Q: The target is a putative polyketide cyclase, possibly one domain of it, and the binder is a nanobody. Both chains are numbered straight along the sequences given here, not by an antibody scheme.

Target: MAGHTENEITIAAPVDLVWDMTNDLERWPELFSEYASCEVLSREANTVTFRLTMHPDENGKVWSWVSERTADREKLVVRARRVETGPFEYMNIVWEYEETPDGTRMHWTQDFAMKPDAPVDDAGMTDIINRNSPIQMALIRDRIEEVSCTTP

Starting nanobody: QVQLQESGGGLVQAGDSLRLSCAASGRSIRRLIMGWFRQAPGKEREFVAASGWRSKYADSVKGRFTISRNNAKNTVYLQMNSLKPEDTAVYYCVAKDIWSRGAVSDPESWSYWGQGTQVTVSS

Predicted starting complex, target first:
């Protein structure tokens, strides 16, 4: 009934760098090819409310929504949810980071359900996320590894 | 908005060791790429080392120099062993934002420069 995705990548970089770059929300357009802007609306303790705006899709539609994310640097976990749910009944996200001998493993979990009138159902959105997330993760990896592995 | 202060330079004999320190203020070095350049009289600024996941070194110093950092003290170090007369130069601590692009060997890619510390290696 509901949708669930898990995607992960290993980044050859220290966990502090991966955490700092992936949690610098105002720089997300430099990490994600999908986002045109990320605007912080408020910050309260470890919780940030922010607006994401995507580049126009294949049909020229611009998607934008407000989300909330809470970062726990000590546990290396970020939890987020859509506040403006749009086509979702709900969209809940967990990012987990783990130090490994090869660098940092970054793991994204998404749990969601689509509204009945949404343009795609749970299975359709699952396919979209599972196609898009690995692409975005690879771009993020490559960008961070540029910083981490710079050569003279 | 980032200030870099080198220390530890001086006059030494060939074969000696010397450790340079660079204290940073204004921003945490956790969010910076840190490095060292040097400039001998009459020569261009030359890349020495950059601190990263795998630190990078100029070929002329590999195996003799080691860059390290202490994020808690906001300080970066350059340990220089087996010093040679050709290592004589003013040594500059350098920094740039982790989001900056550009090769570490390019002096123009670095946003922040210290005032330099003189290292002189006599025969």

How does the starting design sit on the target?

A: The model does not settle on any one placement for it, so there are no trustworthy contacts to describe. It is the first incumbent, the design to beat. Everything said here about structure or binding is the output of a structure prediction model; none of it has been measured at the bench.

Q: The first design carries S105→N, in CDR3. How does it compare?

A: The substitution is predicted to be neutral, and S105 stays. Neither version has a dependable pose, so the contacts cannot explain the result. Serine and asparagine are both small, polar and uncharged, which makes this a mild change in chemistry.

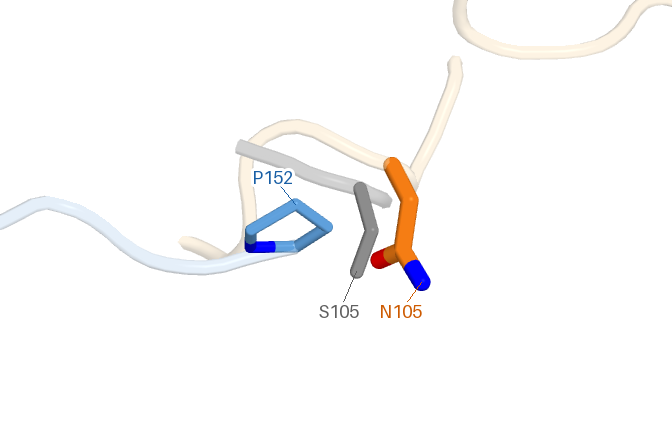
S105→N on the binder, with the old side chain in gray, the new one in orange and the target's P152 in blue. Only one of the repeated predictions is pictured each time, with dashes for its possible hydrogen bonds; a bond that most other predictions lack is treated as absent in the text.

Q: The next design combines W53→Y in CDR2 with W99→F and A103→K in CDR3. What happens?

A: Predicted affinity rises, and this design becomes the incumbent. It also has a pose that can be read. Y53 lies against the target's D16, L17 and D20 and hydrogen-bonds to D20. F99 packs against the target's M21, D24, R27 and E30, while its backbone hydrogen-bonds to R143. K103 has no lasting contact. A tyrosine can offer both an aromatic face and a polar hydroxyl, which plausibly suits a helix carrying acids beside a leucine. The three substitutions arrive together, so none can be credited alone.

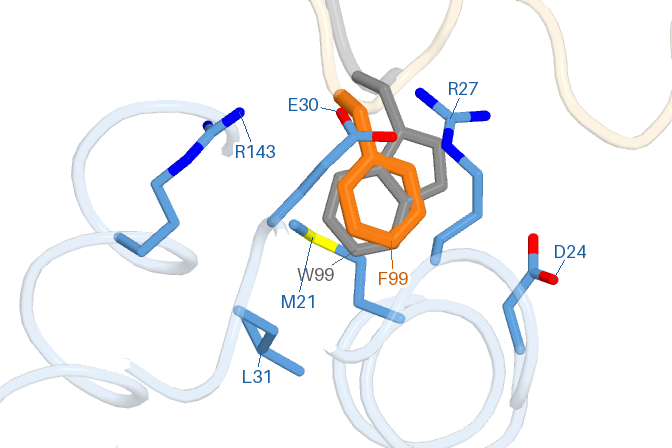
W99→F on the binder, beside the target's M21, D24, R27, E30, L31 and R143.

Q: Now D97→G, in CDR3 of that incumbent?

A: It is predicted to be deleterious, so D97 stays. In the incumbent, D97 forms a salt bridge with the target's R27. With glycine the model no longer finds a reliable placement. The likely reason is charge: glycine has no side chain with which to answer the arginine.

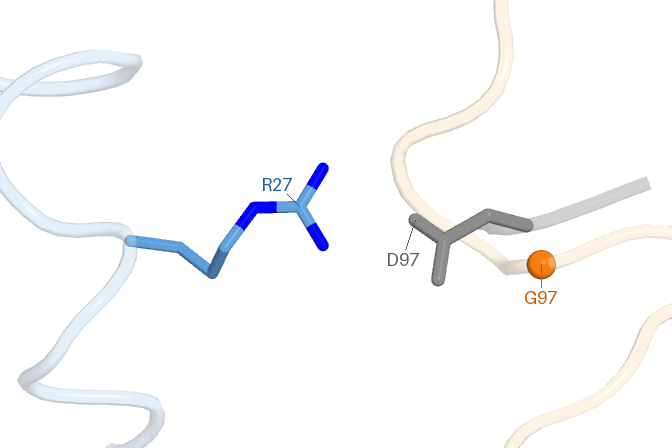
D97→G on the binder, beside the target's R27.

Q: And F99→Q, two residues further along CDR3?

A: Predicted affinity falls sharply, and F99 is kept. The phenylalanine had been packed among the target's M21, D24, R27 and E30, with its backbone bonded to R143; the glutamine version has no settled pose at all. Glutamine is polar and not aromatic, so it probably cannot replace the greasy contact with M21. As this is a single substitution, the loss belongs to position 99.

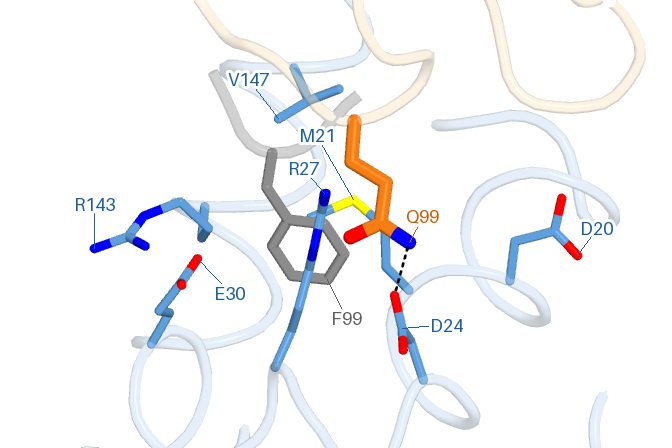
F99→Q on the binder, beside the target's D20, M21, D24, R27, E30, R143 and V147.

Q: The next design makes four changes: Y53→I in CDR2, and F99→P, R101→K and V104→I in CDR3. How does it fare?

A: Together they are predicted to be strongly deleterious, and the incumbent stands. Its Y53 and F99 contacts are those already described. R101 forms a salt bridge with the target's E146 while lying against R143, a like charge, and V104 only grazes T150, T151 and P152. None of this survives in a dependable pose. Isoleucine and proline both lack an aromatic ring, a plausible part of the problem, but the design cannot divide the blame among its four changes.

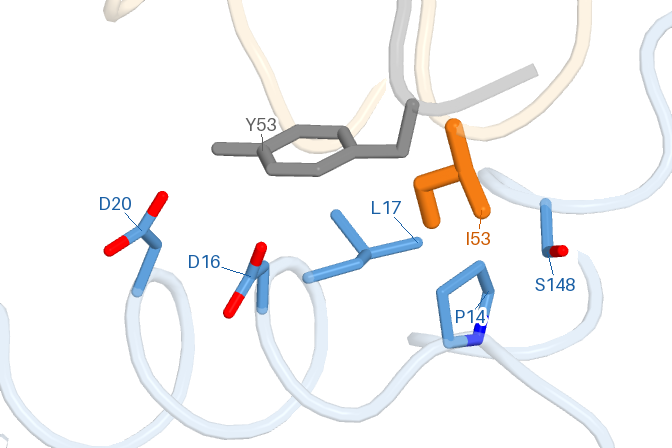
Y53→I on the binder, laid onto the earlier pose beside the target's P14, D16, L17, D20 and S148.

Q: Another set of four: S55→T and K56→R in CDR2, V104→I and S111→A in CDR3. Better or worse?

A: Better: predicted affinity rises, and all four are carried forward. The side chain of R56 hydrogen-bonds to the backbone of the target's S148, where K56 had no steady contact. I104 now packs against T150, perhaps because isoleucine is slightly larger than valine. Positions 55 and 111 touch nothing lasting before or after. Elsewhere, R54 gains a hydrogen bond to S148, while R31 loses a salt bridge with D24. Which substitution matters most is not resolved.

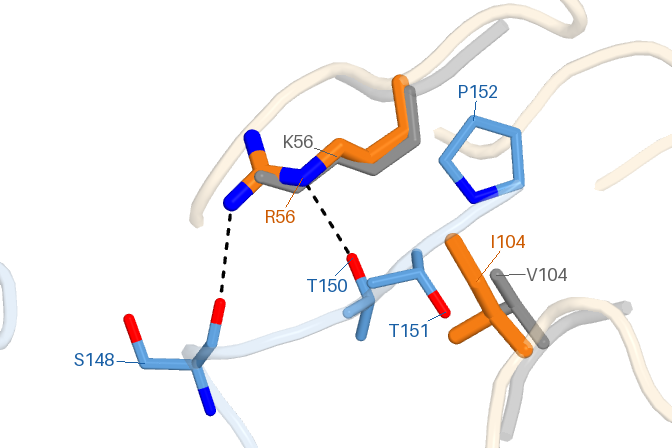
K56→R and V104→I on the binder, beside the target's S148, T150, T151 and P152.

Q: What does I98→V in CDR3 do to the new incumbent?

A: This one is predicted to be deleterious, and I98 remains. Both side chains pack against the target's M21, so the direct contact looks much the same. The changes are elsewhere: I104 loses its packing on T150, and the backbone of Y53 gains a hydrogen bond with the backbone of P152. Valine is smaller than isoleucine and may fill the space less well, though the contacts only hint at that.

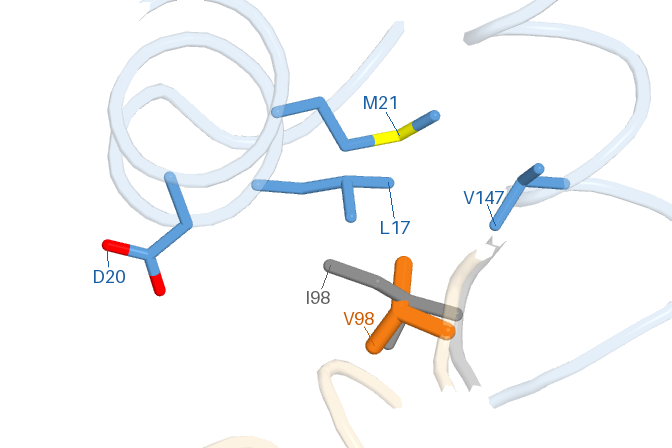
I98→V on the binder, beside the target's L17, D20, M21 and V147.

Q: And G52→L, in CDR2?

A: Predicted affinity falls, so the glycine stays. G52 has no steady contact, and L52 manages only a light touch on the target's L17 and V147. Meanwhile R54 loses its hydrogen bond to S148, and R31 exchanges its salt bridge with D20 for one with D24. A bulky side chain here may disturb its neighbors more than it contributes.

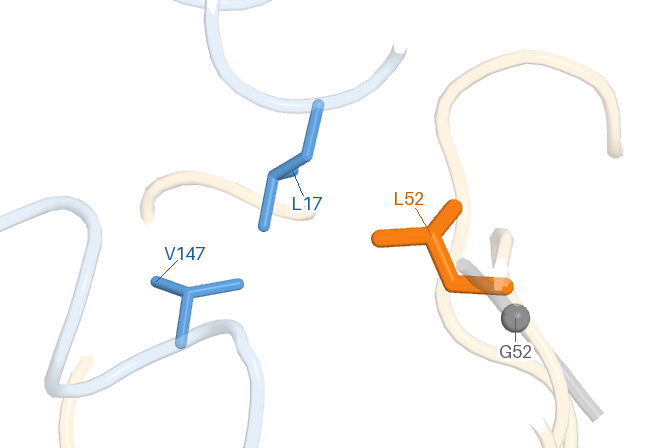
G52→L on the binder, beside the target's L17 and V147.

Q: Position 97 again, this time D97→H. What is the result?

A: It is deleterious by prediction, and the aspartate holds its place. H97 still lies against the target's R27, but the salt bridge is gone. As with glycine, the negative charge is missing, which suggests that touching R27 is not enough.

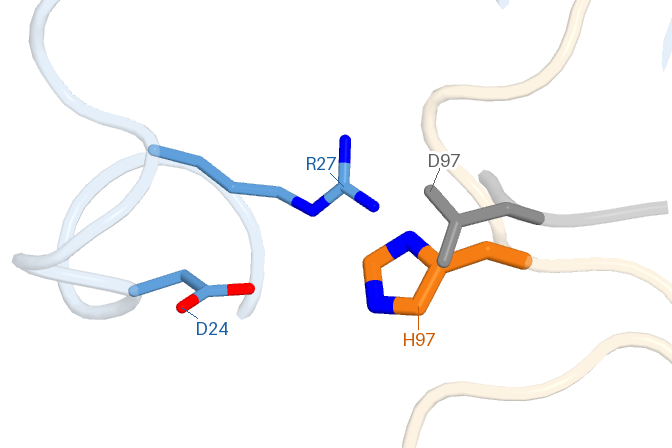
D97→H on the binder, beside the target's D24 and R27.

Q: The next design has Y53→K, R54→G and Y57→L in CDR2, plus I104→E in CDR3. Where does it land?

A: Far below the incumbent in predicted affinity, so all four are dropped. What disappears is Y53's contact with the target's D16, L17 and D20, R54's packing on P14 and its hydrogen bond to S148, and I104's packing on T150. Y57 had no lasting contact to lose. No reliable pose replaces these. Glycine leaves R54's contacts without a side chain to make them, but the four effects cannot be separated.

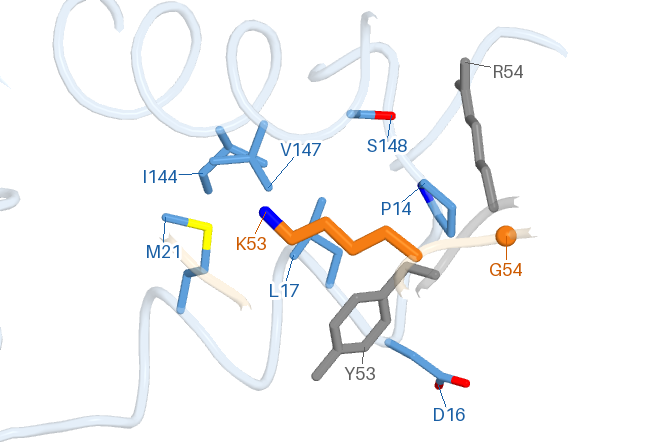
Y53→K and R54→G on the binder, laid onto the earlier pose beside the target's P14, D16, L17, M21, I144, V147 and S148.

Q: What about Y53→W and Y57→Q in CDR2, with S100→A in CDR3?

A: The combination is predicted to be strongly deleterious, and the incumbent keeps its residues. Y53 had both packed against the target's helix and bonded to D20, S100 had brushed R143, and Y57 had touched nothing steadily. The new design has no settled pose. Tryptophan is aromatic but larger than tyrosine, so size may count against it at position 53; the other two changes leave that unproven.

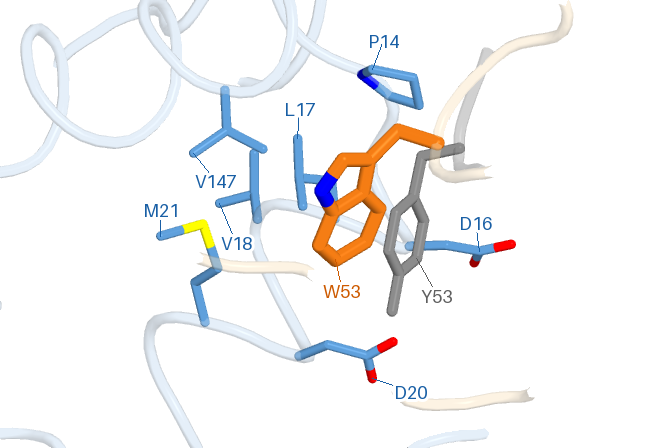
Y53→W on the binder, laid onto the earlier pose beside the target's P14, D16, L17, V18, D20, M21 and V147.

Q: Then W110→Y, near the end of CDR3?

A: Predicted affinity rises, and Y110 joins the incumbent. Neither the tryptophan nor the tyrosine has a steady contact with the target. The backbone of G102 gains a hydrogen bond to the target's E146, while R54 loses its bond to S148. Any benefit would have to be indirect, and the contacts do not explain it.

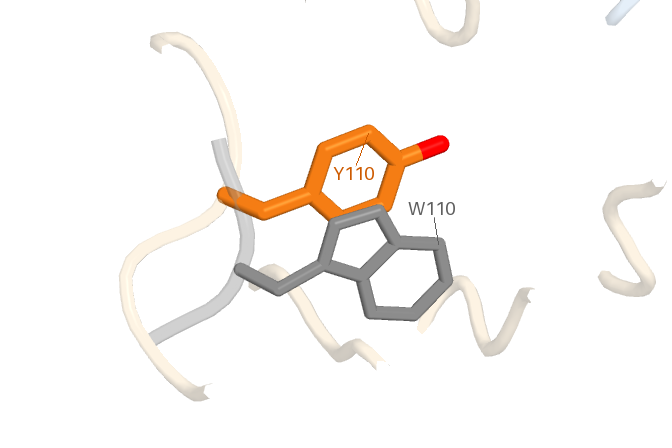
W110→Y on the binder, with no target residue close enough to be drawn.

Q: Position 105 returns with S105→F. Does it matter now?

A: Yes, the substitution is predicted to be beneficial and is carried forward. S105 had packed only on the target's P152; F105 reaches C149, T151 and P152, and K103 now packs on C149 as well. A large aromatic side chain probably covers more of this tail than a small serine can.

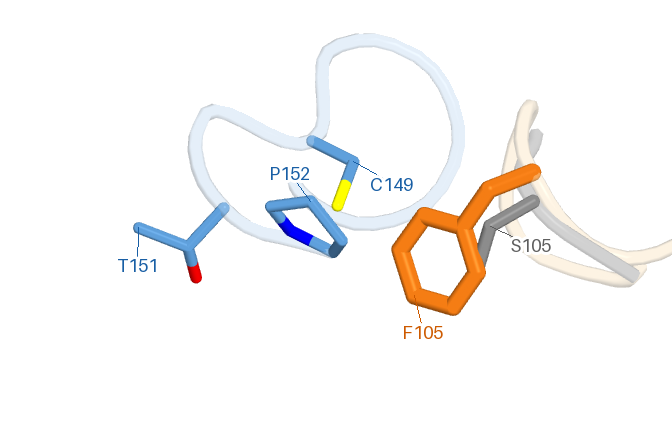
S105→F on the binder, beside the target's C149, T151 and P152.

Q: And R56→Y, in CDR2?

A: Predicted affinity rises again, making this the incumbent. R56 had come to make only light contact with the target's S148, C149 and T150. Y56 packs on S148 and T150, and its side chain hydrogen-bonds to the backbone of S148. R54 gains hydrogen bonds to S148, both backbone and side chain, and to the backbone of A12, though F105 gives up C149. Tyrosine's mix of ring and hydroxyl plausibly suits this small, polar stretch.

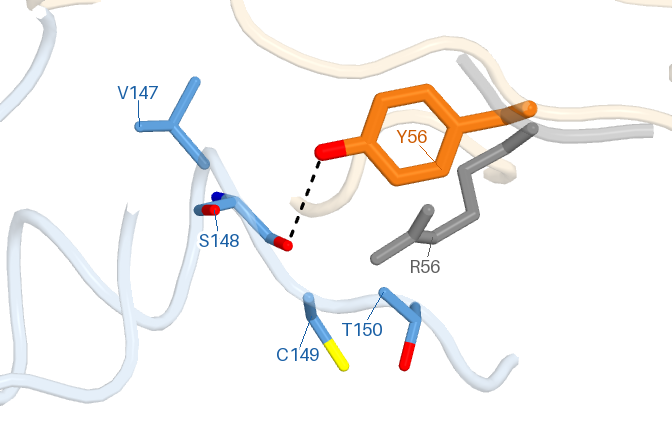
R56→Y on the binder, beside the target's V147, S148, C149 and T150.

Q: Now Y56→Q in CDR2 together with D97→Y and I104→D in CDR3?

A: Predicted affinity falls steeply, and none of the three is kept. The incumbent had Y56 on S148 and T150, D97 in its salt bridge with R27, and I104 just touching V147. The new design has no dependable pose. Losing the charge at 97 fits the earlier falls there, but the shares of the other two remain unknown.

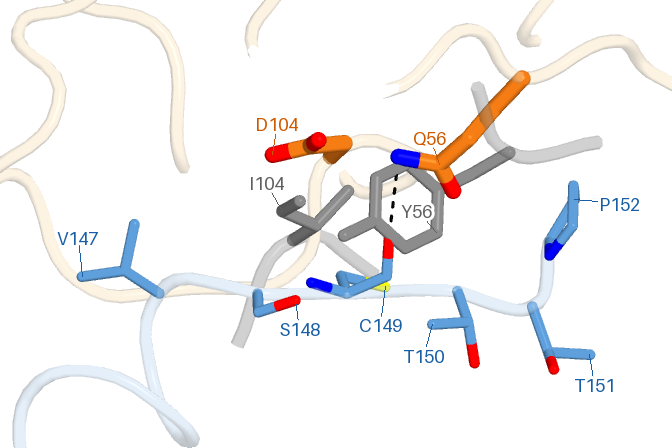
Y56→Q and I104→D on the binder, beside the target's V147, S148, C149, T150, T151 and P152.

Q: What of R31→N, in CDR1?

A: It is predicted to be strongly deleterious, so R31 stays. The arginine packs on the target's D20 and forms salt bridges with D20 and D24. N31 has no steady contact, and R54 also loses its hydrogen bond to the backbone of A12. Asparagine is uncharged, which probably explains why it cannot stand in beside two acids.

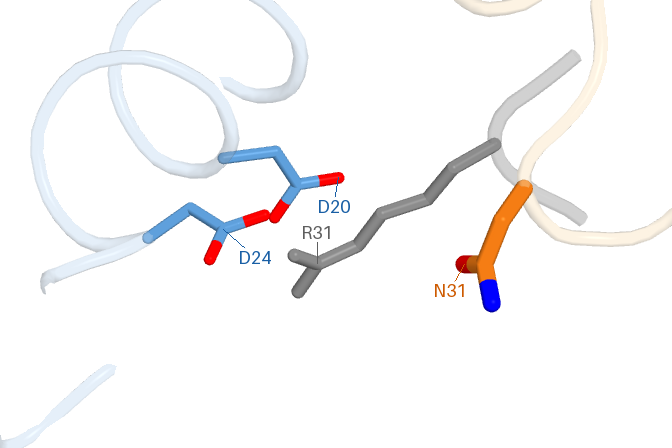
R31→N on the binder, beside the target's D20 and D24.

Q: Which design finishes as the best?

A: The one that gained R56→Y. It is predicted to be far better than the starting design, with a confidently modelled interface.

Final nanobody: QVQLQESGGGLVQAGDSLRLSCAASGRSIRRLIMGWFRQAPGKEREFVAASGYRTYYADSVKGRFTISRNNAKNTVYLQMNSLKPEDTAVYYCVAKDIFSRGKIFDPESYAYWGQGTQVTVSS

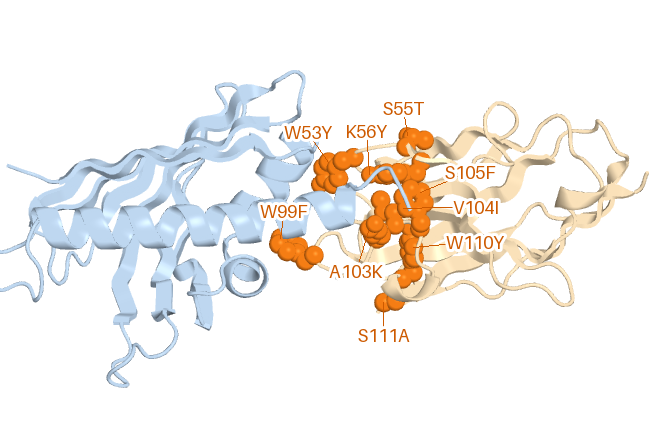
The whole final complex, with the target in pale blue, the binder in pale orange and the side chains that differ from the start as orange spheres.

Q: What, then, does this target want from a binder?

A: The predictions favor matching charges along its helices. R31 should stay positive to meet D20 and D24, and D97 negative to meet R27; every replacement at 97 accompanies a fall. R101 pairs with E146 despite nearby R143, but its only replacement came in a group.

Between those charges, the predictions favor an aromatic F99 against M21 and its neighbors, and isoleucine rather than valine at 98. Tyrosine at 53 looks best for D16, L17 and D20, although every change there came with others.

Along the tail from S148 to P152, they favor tyrosine at 56 and phenylalanine at 105. R54 adds hydrogen bonds to A12 and S148, but its own importance was never isolated. At 104, isoleucine sits in the best design, while acidic replacements appear only in failing groups.

What to avoid, on this evidence, is neutralizing 31 or 97, putting a polar side chain at 99, or adding bulk at 52. The gain from Y110 is a reminder that a residue without target contacts can still matter to the prediction.